Client: What is the target, and where does the nanobody sit on it?

Consultant: It is a cupin domain-containing protein from Streptosporangiaceae, possibly just one domain of it. The site spans strands bearing aromatic and aliphatic side chains, bordered by loops with acidic residues. All structures and binding outcomes here are computed, and none is an assay result.

Client: Here are the sequences, each numbered sequentially, with no antibody numbering scheme.

Target: EVVTFRHPGGGSARLLVGTDAPAILELWDWRLGPGEHHDGDAHPAGTREMLTVLEGQLTLSVYGRSHVVGPGEAVVFSADRPHRYANEHDEPLRFVMVVTEPPAPPDVLAENPHMTDE

Starting nanobody: QVQLQESGGGLVQAGGSLRLSCTASGRTSRVRVMGWFRQAPGKDREFVAAIRWSDGRTDNAGSVKGRFTISRDNAKNTVYLQMNSLKPEDTAVYYCAASLPYSLRSSWLYSYWGQGTQVTVSS

In silico complex, binder last:
């Protein structure tokens, strides 16, 4: 089932299909008009995103750098850190993106198990 | 598909505390994030706090950091917003929201919304 989200500036993100937890795999169709952007929060550890641009030019900011991705080009990056998709150009931007997230490891904060349960 | 029920709003004096609750029901298996937003009269809705359903990691808006704490009770499908050191500027309708994608701060990516609960902080 497709779920459509409307960007305040007129663009959109459409979740075309996805799996349930614990192992997440999602396929997205993103559209951003000129000057629009989305700041992505750091996703859970091990989350990766793979995208290809269909129309326009994507400025992808991640790892403290910006990368311009044009039509027919593709990138993969670690999305477990802050990232940003931006259309810094005068043409509409459209890209398709896969998000994959491994199952959460137990207690990644390194806290001890509760030992008083005896 | 997902229903959200808020409770716990009310009138409180500045410096006081309130705890908001939000219970999710329905088809909750795809919910990844639950959060709180607020809207004061004449202002845009703003992010307050969010918690990731799977691992309990939280994020808070800078304006409430140190004063508000979001938490969860997975057994009850419930999230809480503990609001301490309340100020008159915290007066707003508080909305619980649930997100299918991972989005903590971006209200446009939240798919389900409660009806809101009024919090009024008097001086």
């Amino acid at each position: 089932e497709v779920v459509t989200f409307r960007h305040p500036g007129g663009g959109s993100a459409r979740l075309l299909v996805g799996t349930d937890a614990p192992a997440i795999l999602e396929l997205w169709d993103w559209r951003l008009g000129p000057g629009e952007h989305h700041d992505g929060d750091a996703h859970p550890a091990g989350t990766r995103e793979m995208l290809t641009v269909l129309e326009g030019q994507l400025t992808l900011s991640v790892y403290g750098r910006s990368h311009v991705v044009g039509p027919g080009e593709a990138v993969v990056f670690s999305a477990d850190r802050p990232h940003r998709y931006a259309n810094e150009h005068d043409e509409p931007l459209r890209f398709v993106m896969v998000v994959t997230e491994p199952p959460a490891p137990p207690d990644v904060l390194a806290e001890n198990p509760h030992m008083t349960d005896e | 598909q997902v229903q959200l029920q808020e409770s716990g709003g009310g009138l409180v004096q500045a410096g006081g505390s309130l705890r908001l609750s939000c219970t999710a029901s329905g088809r909750t298996s795809r919910v990844r994030v639950m959060g709180w937003f607020r809207q004061a009269p004449g202002k845009d809705r703003e992010f307050v706090a969010a918690i990731r359903w799977s691992d309990g990691r939280t994020d808070n808006a800078g304006s409430v950091k140190g004063r508000f704490t979001i938490s969860r009770d997975n057994a009850k499908n419930t999230v809480y917003l503990q609001m301490n050191s309340l100020k008159p500027e915290d007066t707003a309708v508080y909305y619980c929201a649930a997100s299918l994608p991972y989005s903590l701060r971006s209200s446009w990516l939240y798919s389900y919304w409660g009806q809101g609960t009024q919090v009024t902080v008097s001086s």

How do they meet?

Consultant: In the nanobody's CDR1, Arg30 and Arg32 form salt bridges with target Asp20 and Glu26. CDR2's Arg52 rests on target Pro44. From CDR3, Pro101, Trp108 and Leu109 gather around target Phe5, Tyr102 lies against target His43 and Pro44, and Leu104 meets target Asp41.

Client: What does the first round, Y102L/L109I, do?

Consultant: It ranks lower than the start. In CDR3, Tyr102 gives up the ring that lies against target His43 and Pro44, while Leu109, on target Phe5, changes its branching. The variant has no reliable pose, so neither mutation can be singled out.

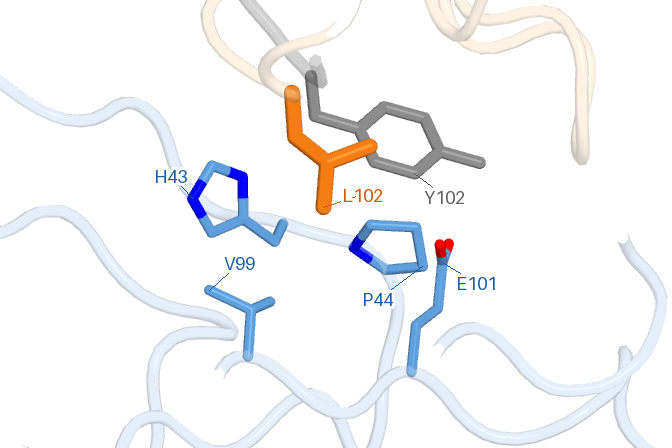
Y102L near target His43 and Pro44, with the old side chain gray, the new one orange and target residues blue. The close-ups each come from a single predicted structure, whose polar contacts are dashed; some don't hold up in repeat predictions, and the text doesn't count them.

Client: And R30G/S103G/L104I?

Consultant: Predicted binding is greatly reduced, and no convincing pose emerges. Glycine cannot keep Arg30's salt bridge to target Asp20. In CDR3, Ser103 only grazes target Asp41, but Leu104 packs against it and shares a backbone hydrogen bond. Lost charge pairing and a looser loop are both plausible causes.

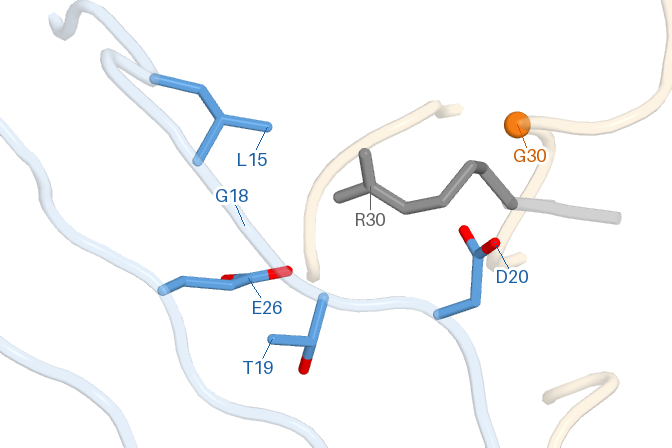
R30G beside target Leu15, Asp20 and Glu26.

Client: What about W108F alone?

Consultant: That is predicted to weaken binding, and the pose becomes uncertain. CDR3's Trp108 nestles among target Phe5, Arg6, His7, Pro8, Ala13, Trp30 and His38. Phenylalanine is still aromatic, but its smaller ring probably cannot span that pocket.

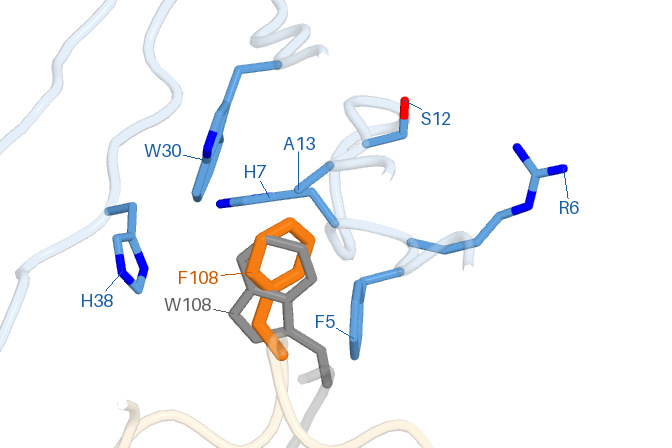
W108F among target Phe5, His7, Trp30 and His38.

Client: How does S29G/R105S fare?

Consultant: Predicted binding is essentially unchanged. CDR1's Ser29 brushes target Asp20, whereas Gly29 makes a backbone-to-backbone hydrogen bond with target Ala21. CDR3 position 105 skims target Asp41 as either residue. Nanobody Arg30 also gains contact with target Gly18, and Arg52 bonds to the target's Ala42 backbone. These additions bring no net benefit, so the start remains the current lead.

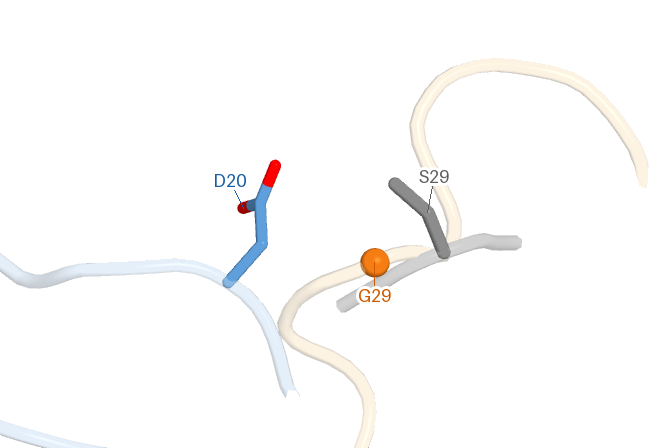
S29G next to target Asp20.

Client: What happens with W108V/S111W?

Consultant: It ranks far lower, with no dependable pose. Valine leaves little to fill Trp108's pocket, and a bulky tryptophan replaces CDR3's Ser111, which lightly touches target Phe5. An emptied pocket would fit the phenylalanine result, though crowding at 111 may contribute.

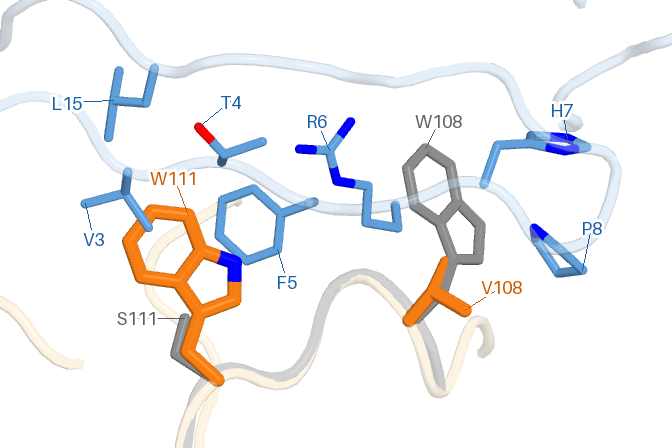
W108V/S111W laid onto the earlier design's pose, near target Val3, Phe5 and Pro8.

Client: And S99T/S111P?

Consultant: Predicted binding is improved, making this the current lead. Both mutations are in CDR3. Pro111 packs against target Phe5 where serine only brushed it, and Thr99 just reaches that ring, with which Ser99 has no steady contact. Elsewhere, nanobody Leu100 settles on target Val3, while Arg27 and Arg52 gain salt bridges to target Glu1 and Glu101. Proline's nonpolar ring suits an aromatic neighbor and may stiffen the loop, but the pair shares the credit.

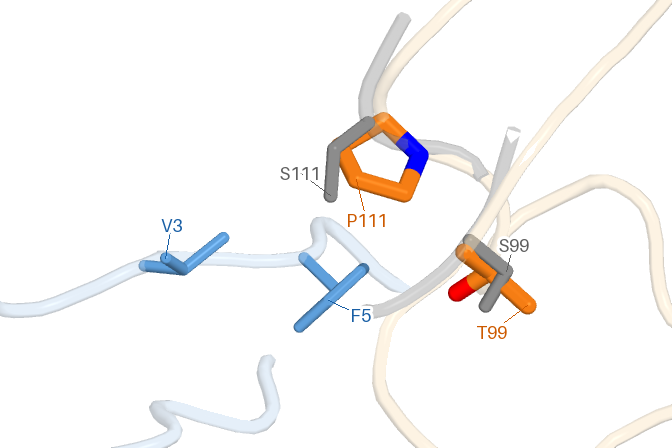
S99T/S111P beside target Val3 and Phe5.

Client: With those carried forward, what does V31T/R32K/L104Y do?

Consultant: It ranks higher and becomes the current lead, in a shifted pose. In CDR1, Arg32 lies on target Ile24 and pairs with Glu26, whereas Lys32 pairs with target Asp20. Position 31 has no stable contact either way. CDR3's Tyr104 only grazes target Asp41, without Leu104's backbone hydrogen bond.

Nanobody Pro101 gains packing on target Leu15, and Tyr102 gains a backbone hydrogen bond to target Glu26, while Leu109 loses touch with target His38. The benefit may come from this reseating, and no single mutation can claim it.

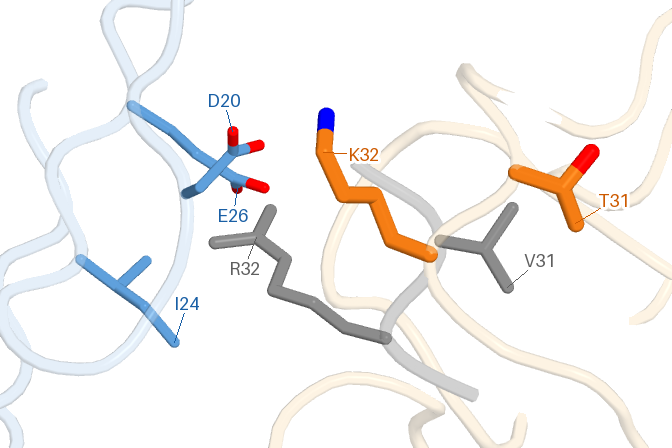
V31T/R32K near target Asp20, Ile24 and Glu26.

Client: What about adding T28I?

Consultant: It is predicted to strengthen binding, so it joins the current lead. Neither threonine nor isoleucine at this CDR1 position touches the target consistently, and the contacts leave the gain unexplained.

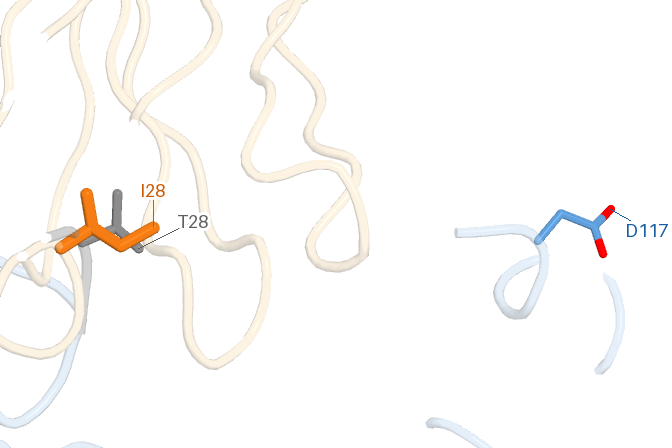
T28I shown with target Asp117.

Client: How does P101A/S103G compare?

Consultant: It ranks much lower and yields no trustworthy pose. CDR3's Pro101 fits against target Phe5, Leu15 and Trp28, a hydrophobic patch that alanine would cover less well. Ser103 has only a glancing contact with target Asp41. Both mutations give the backbone more freedom, so the loop may also lose its shape.

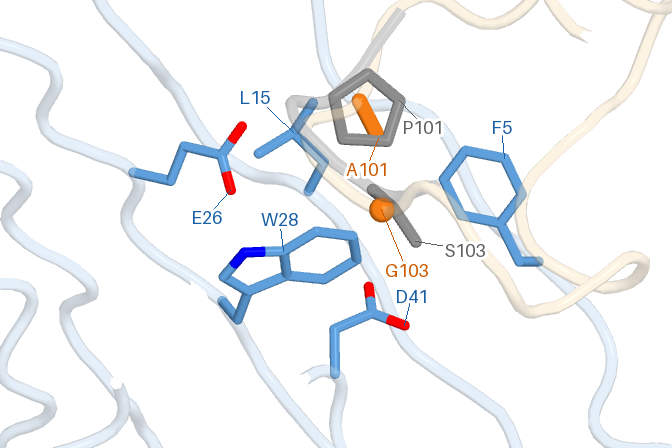
P101A/S103G laid onto the earlier design's pose, near target Phe5, Leu15, Trp28 and Asp41.

Client: And R52K?

Consultant: Predicted binding is sharply reduced. Lys52 in CDR2 keeps arginine's salt bridge to target Glu101 and adds packing on target Ile24, but the pose moves. Nanobody Arg57 leaves target Pro44, Tyr102 loses its hydrogen bond to the target's Ala21 backbone, and Trp108 loses its bond to target His38. Charge alone appears insufficient; arginine's reach and flat, branched tip may hold the arrangement that those other contacts need.

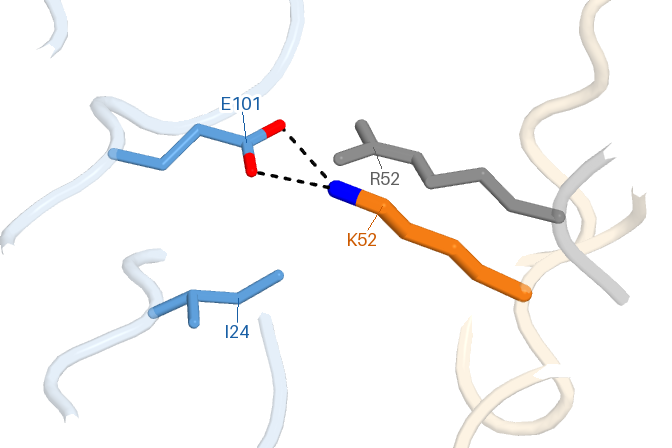
R52K with target Ile24 and Glu101.

Client: What comes of L100A/R105N?

Consultant: This CDR3 pair is predicted to weaken binding considerably. Leu100 now only brushes target Val3, and Ala100 brushes target Leu15 instead. Arg105 packs on target Asp41 and shares a backbone hydrogen bond with it; Asn105 hydrogen-bonds to it without the packing. These modest changes hardly explain so large a drop, especially as serine at 105 was tolerated in an earlier background.

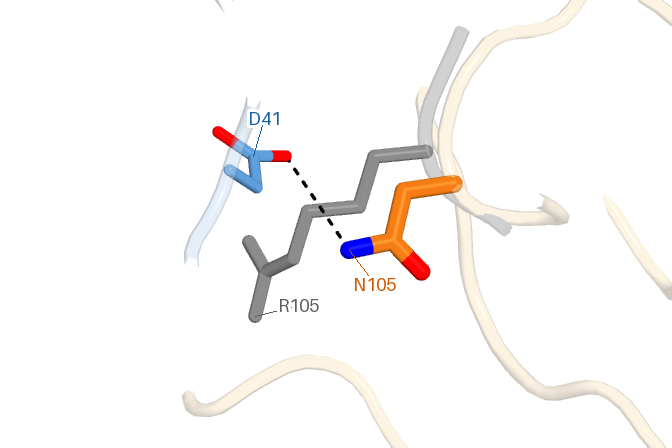
R105N beside target Asp41.

Client: What about S54L/L100I/S103P?

Consultant: It ranks far below the current lead. CDR2's Leu54 packs on target Ala21, which serine only skims, and CDR3's Ile100 improves on leucine's light touch by packing against target Val3 and Leu15. Pro103 loses serine's faint contact with target Asp41. The pose shifts, and as with R52K, nanobody Arg57 leaves target Pro44 and Tyr102 loses its bond to the target's Ala21 backbone. The added packing may come at the cost of the overall fit.

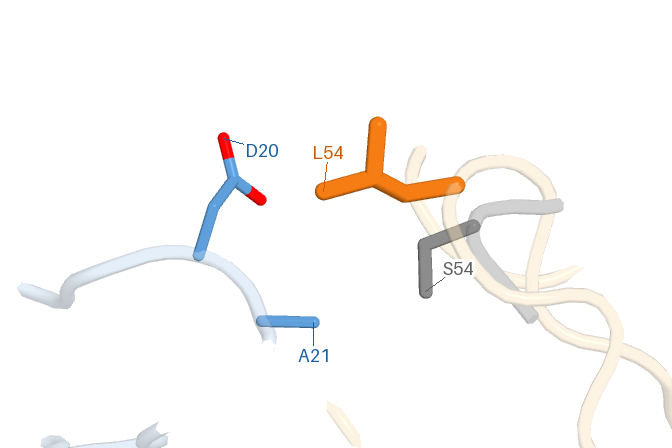
S54L near target Asp20 and Ala21.

Client: How does Y110G/P111S turn out?

Consultant: Predicted binding is strongly reduced, and the pose is unresolved. In CDR3, Tyr110 grazes target Phe5 and Pro111 packs against it. Serine at 111 still allowed a pose in the starting design, so losing tyrosine's bulk to a flexible glycine may matter too.

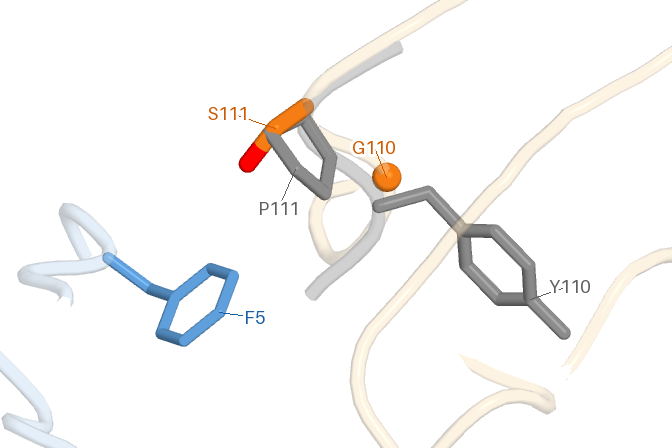
Y110G/P111S laid onto the earlier design's pose, beside target Phe5.

Client: And W108S?

Consultant: It ranks far lower, without a credible pose. In the current lead, Trp108 both fills the pocket around target Phe5 and Trp30 and hydrogen-bonds to target His38. Small, polar serine can hardly replace that surface, and this time the large loss belongs to one mutation.

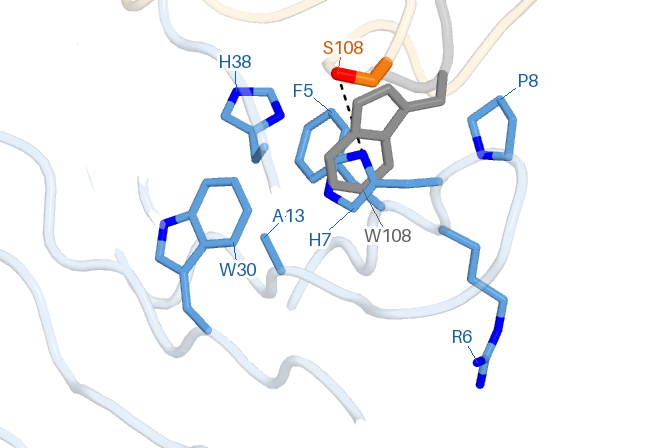
W108S among target Phe5, Pro8, Trp30 and His38.

Client: What does K32N/Y102Q/P111I do?

Consultant: It is predicted to weaken binding greatly, and the pose shifts. Neutral Asn32 in CDR1 loses lysine's packing and salt bridge with target Asp20. In CDR3, Gln102 keeps tyrosine's contact with target Ile24 and backbone bond to Glu26, but trades the Ala21 bond and Glu26 packing for packing and a hydrogen bond on target Glu101. Ile111 keeps proline's contact with target Phe5 and adds Val3. The new contacts apparently fail to offset the losses, though the blame cannot be divided.

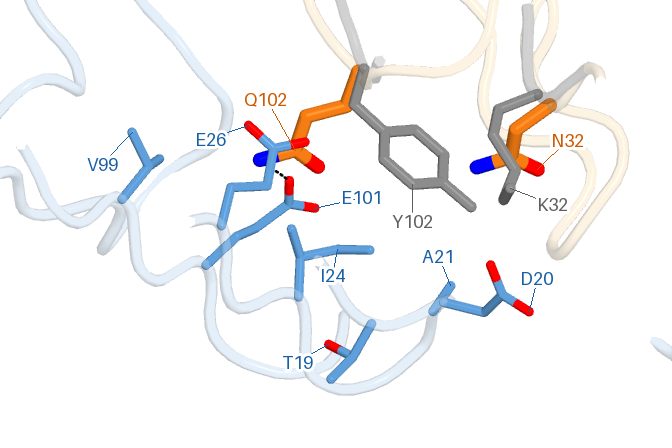
K32N/Y102Q near target Asp20, Ala21, Ile24, Glu26 and Glu101.

Client: And R52Q/W108G?

Consultant: Predicted binding is much reduced, with no settled pose. Glutamine lacks the charge for Arg52's salt bridge to target Glu101, and glycine leaves nothing to occupy Trp108's pocket or reach target His38. Both positions are sensitive on their own, so either could be responsible.

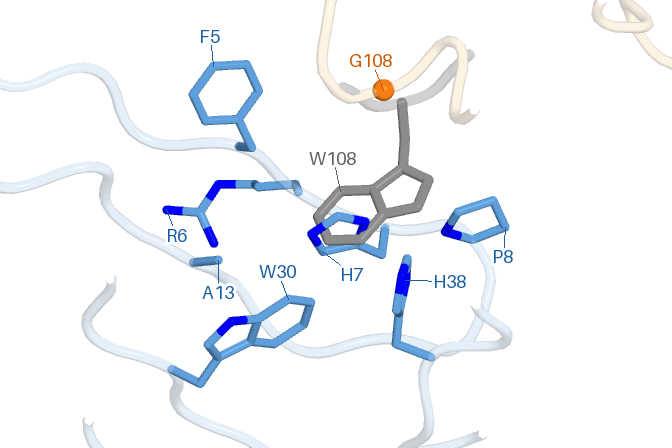
W108G among target Phe5, His7, Trp30 and His38.

Client: Which design comes out best overall?

Consultant: The one carrying T28I/V31T/R32K/S99T/L104Y/S111P. It ranks far higher than the start, although its predicted interface is only moderately confident.

Final nanobody: QVQLQESGGGLVQAGGSLRLSCTASGRISRTKVMGWFRQAPGKDREFVAAIRWSDGRTDNAGSVKGRFTISRDNAKNTVYLQMNSLKPEDTAVYYCAATLPYSYRSSWLYPYWGQGTQVTVSS

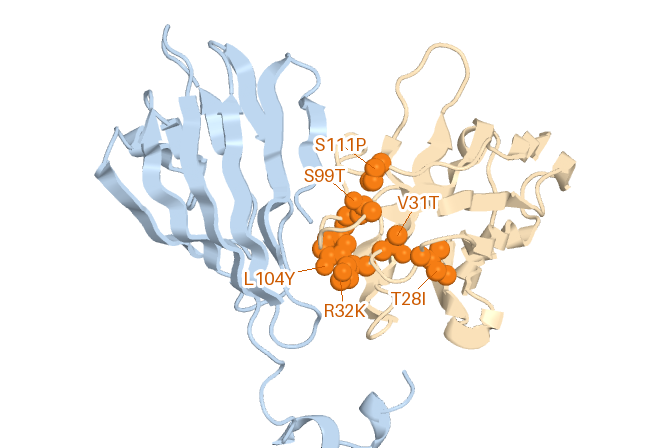
The whole final complex, with the target pale blue, the nanobody pale orange and side chains that differ from the start as orange spheres.

Client: So what does this target want from a binder?

Consultant: The predictions favor a CDR3 that covers the hydrophobic surface around target Phe5. The clearest preference is tryptophan at 108, filling the pocket and bonding to target His38. Nanobody Pro101, Leu109 and Pro111 add nonpolar packing, and Tyr102 lies across target Ile24 and Glu26 while bonding to the Ala21 backbone. Those positions were only changed in combinations, so their individual importance is less certain.

At the acidic edges, the predictions favor arginine specifically at 52, facing target Glu101, and more tentatively a positive side chain at 32, facing target Asp20. In the final model, nanobody Tyr104 and Arg105 make backbone hydrogen bonds with target Asp41, and Arg57 rests on target Pro44. Isoleucine is favored at 28 without an evident contact.

The changes to avoid, by these predictions, are shrinking Trp108, replacing Arg52 even with lysine, combinations that put glycine into CDR3, and extra packing that displaces the established hydrogen bonds.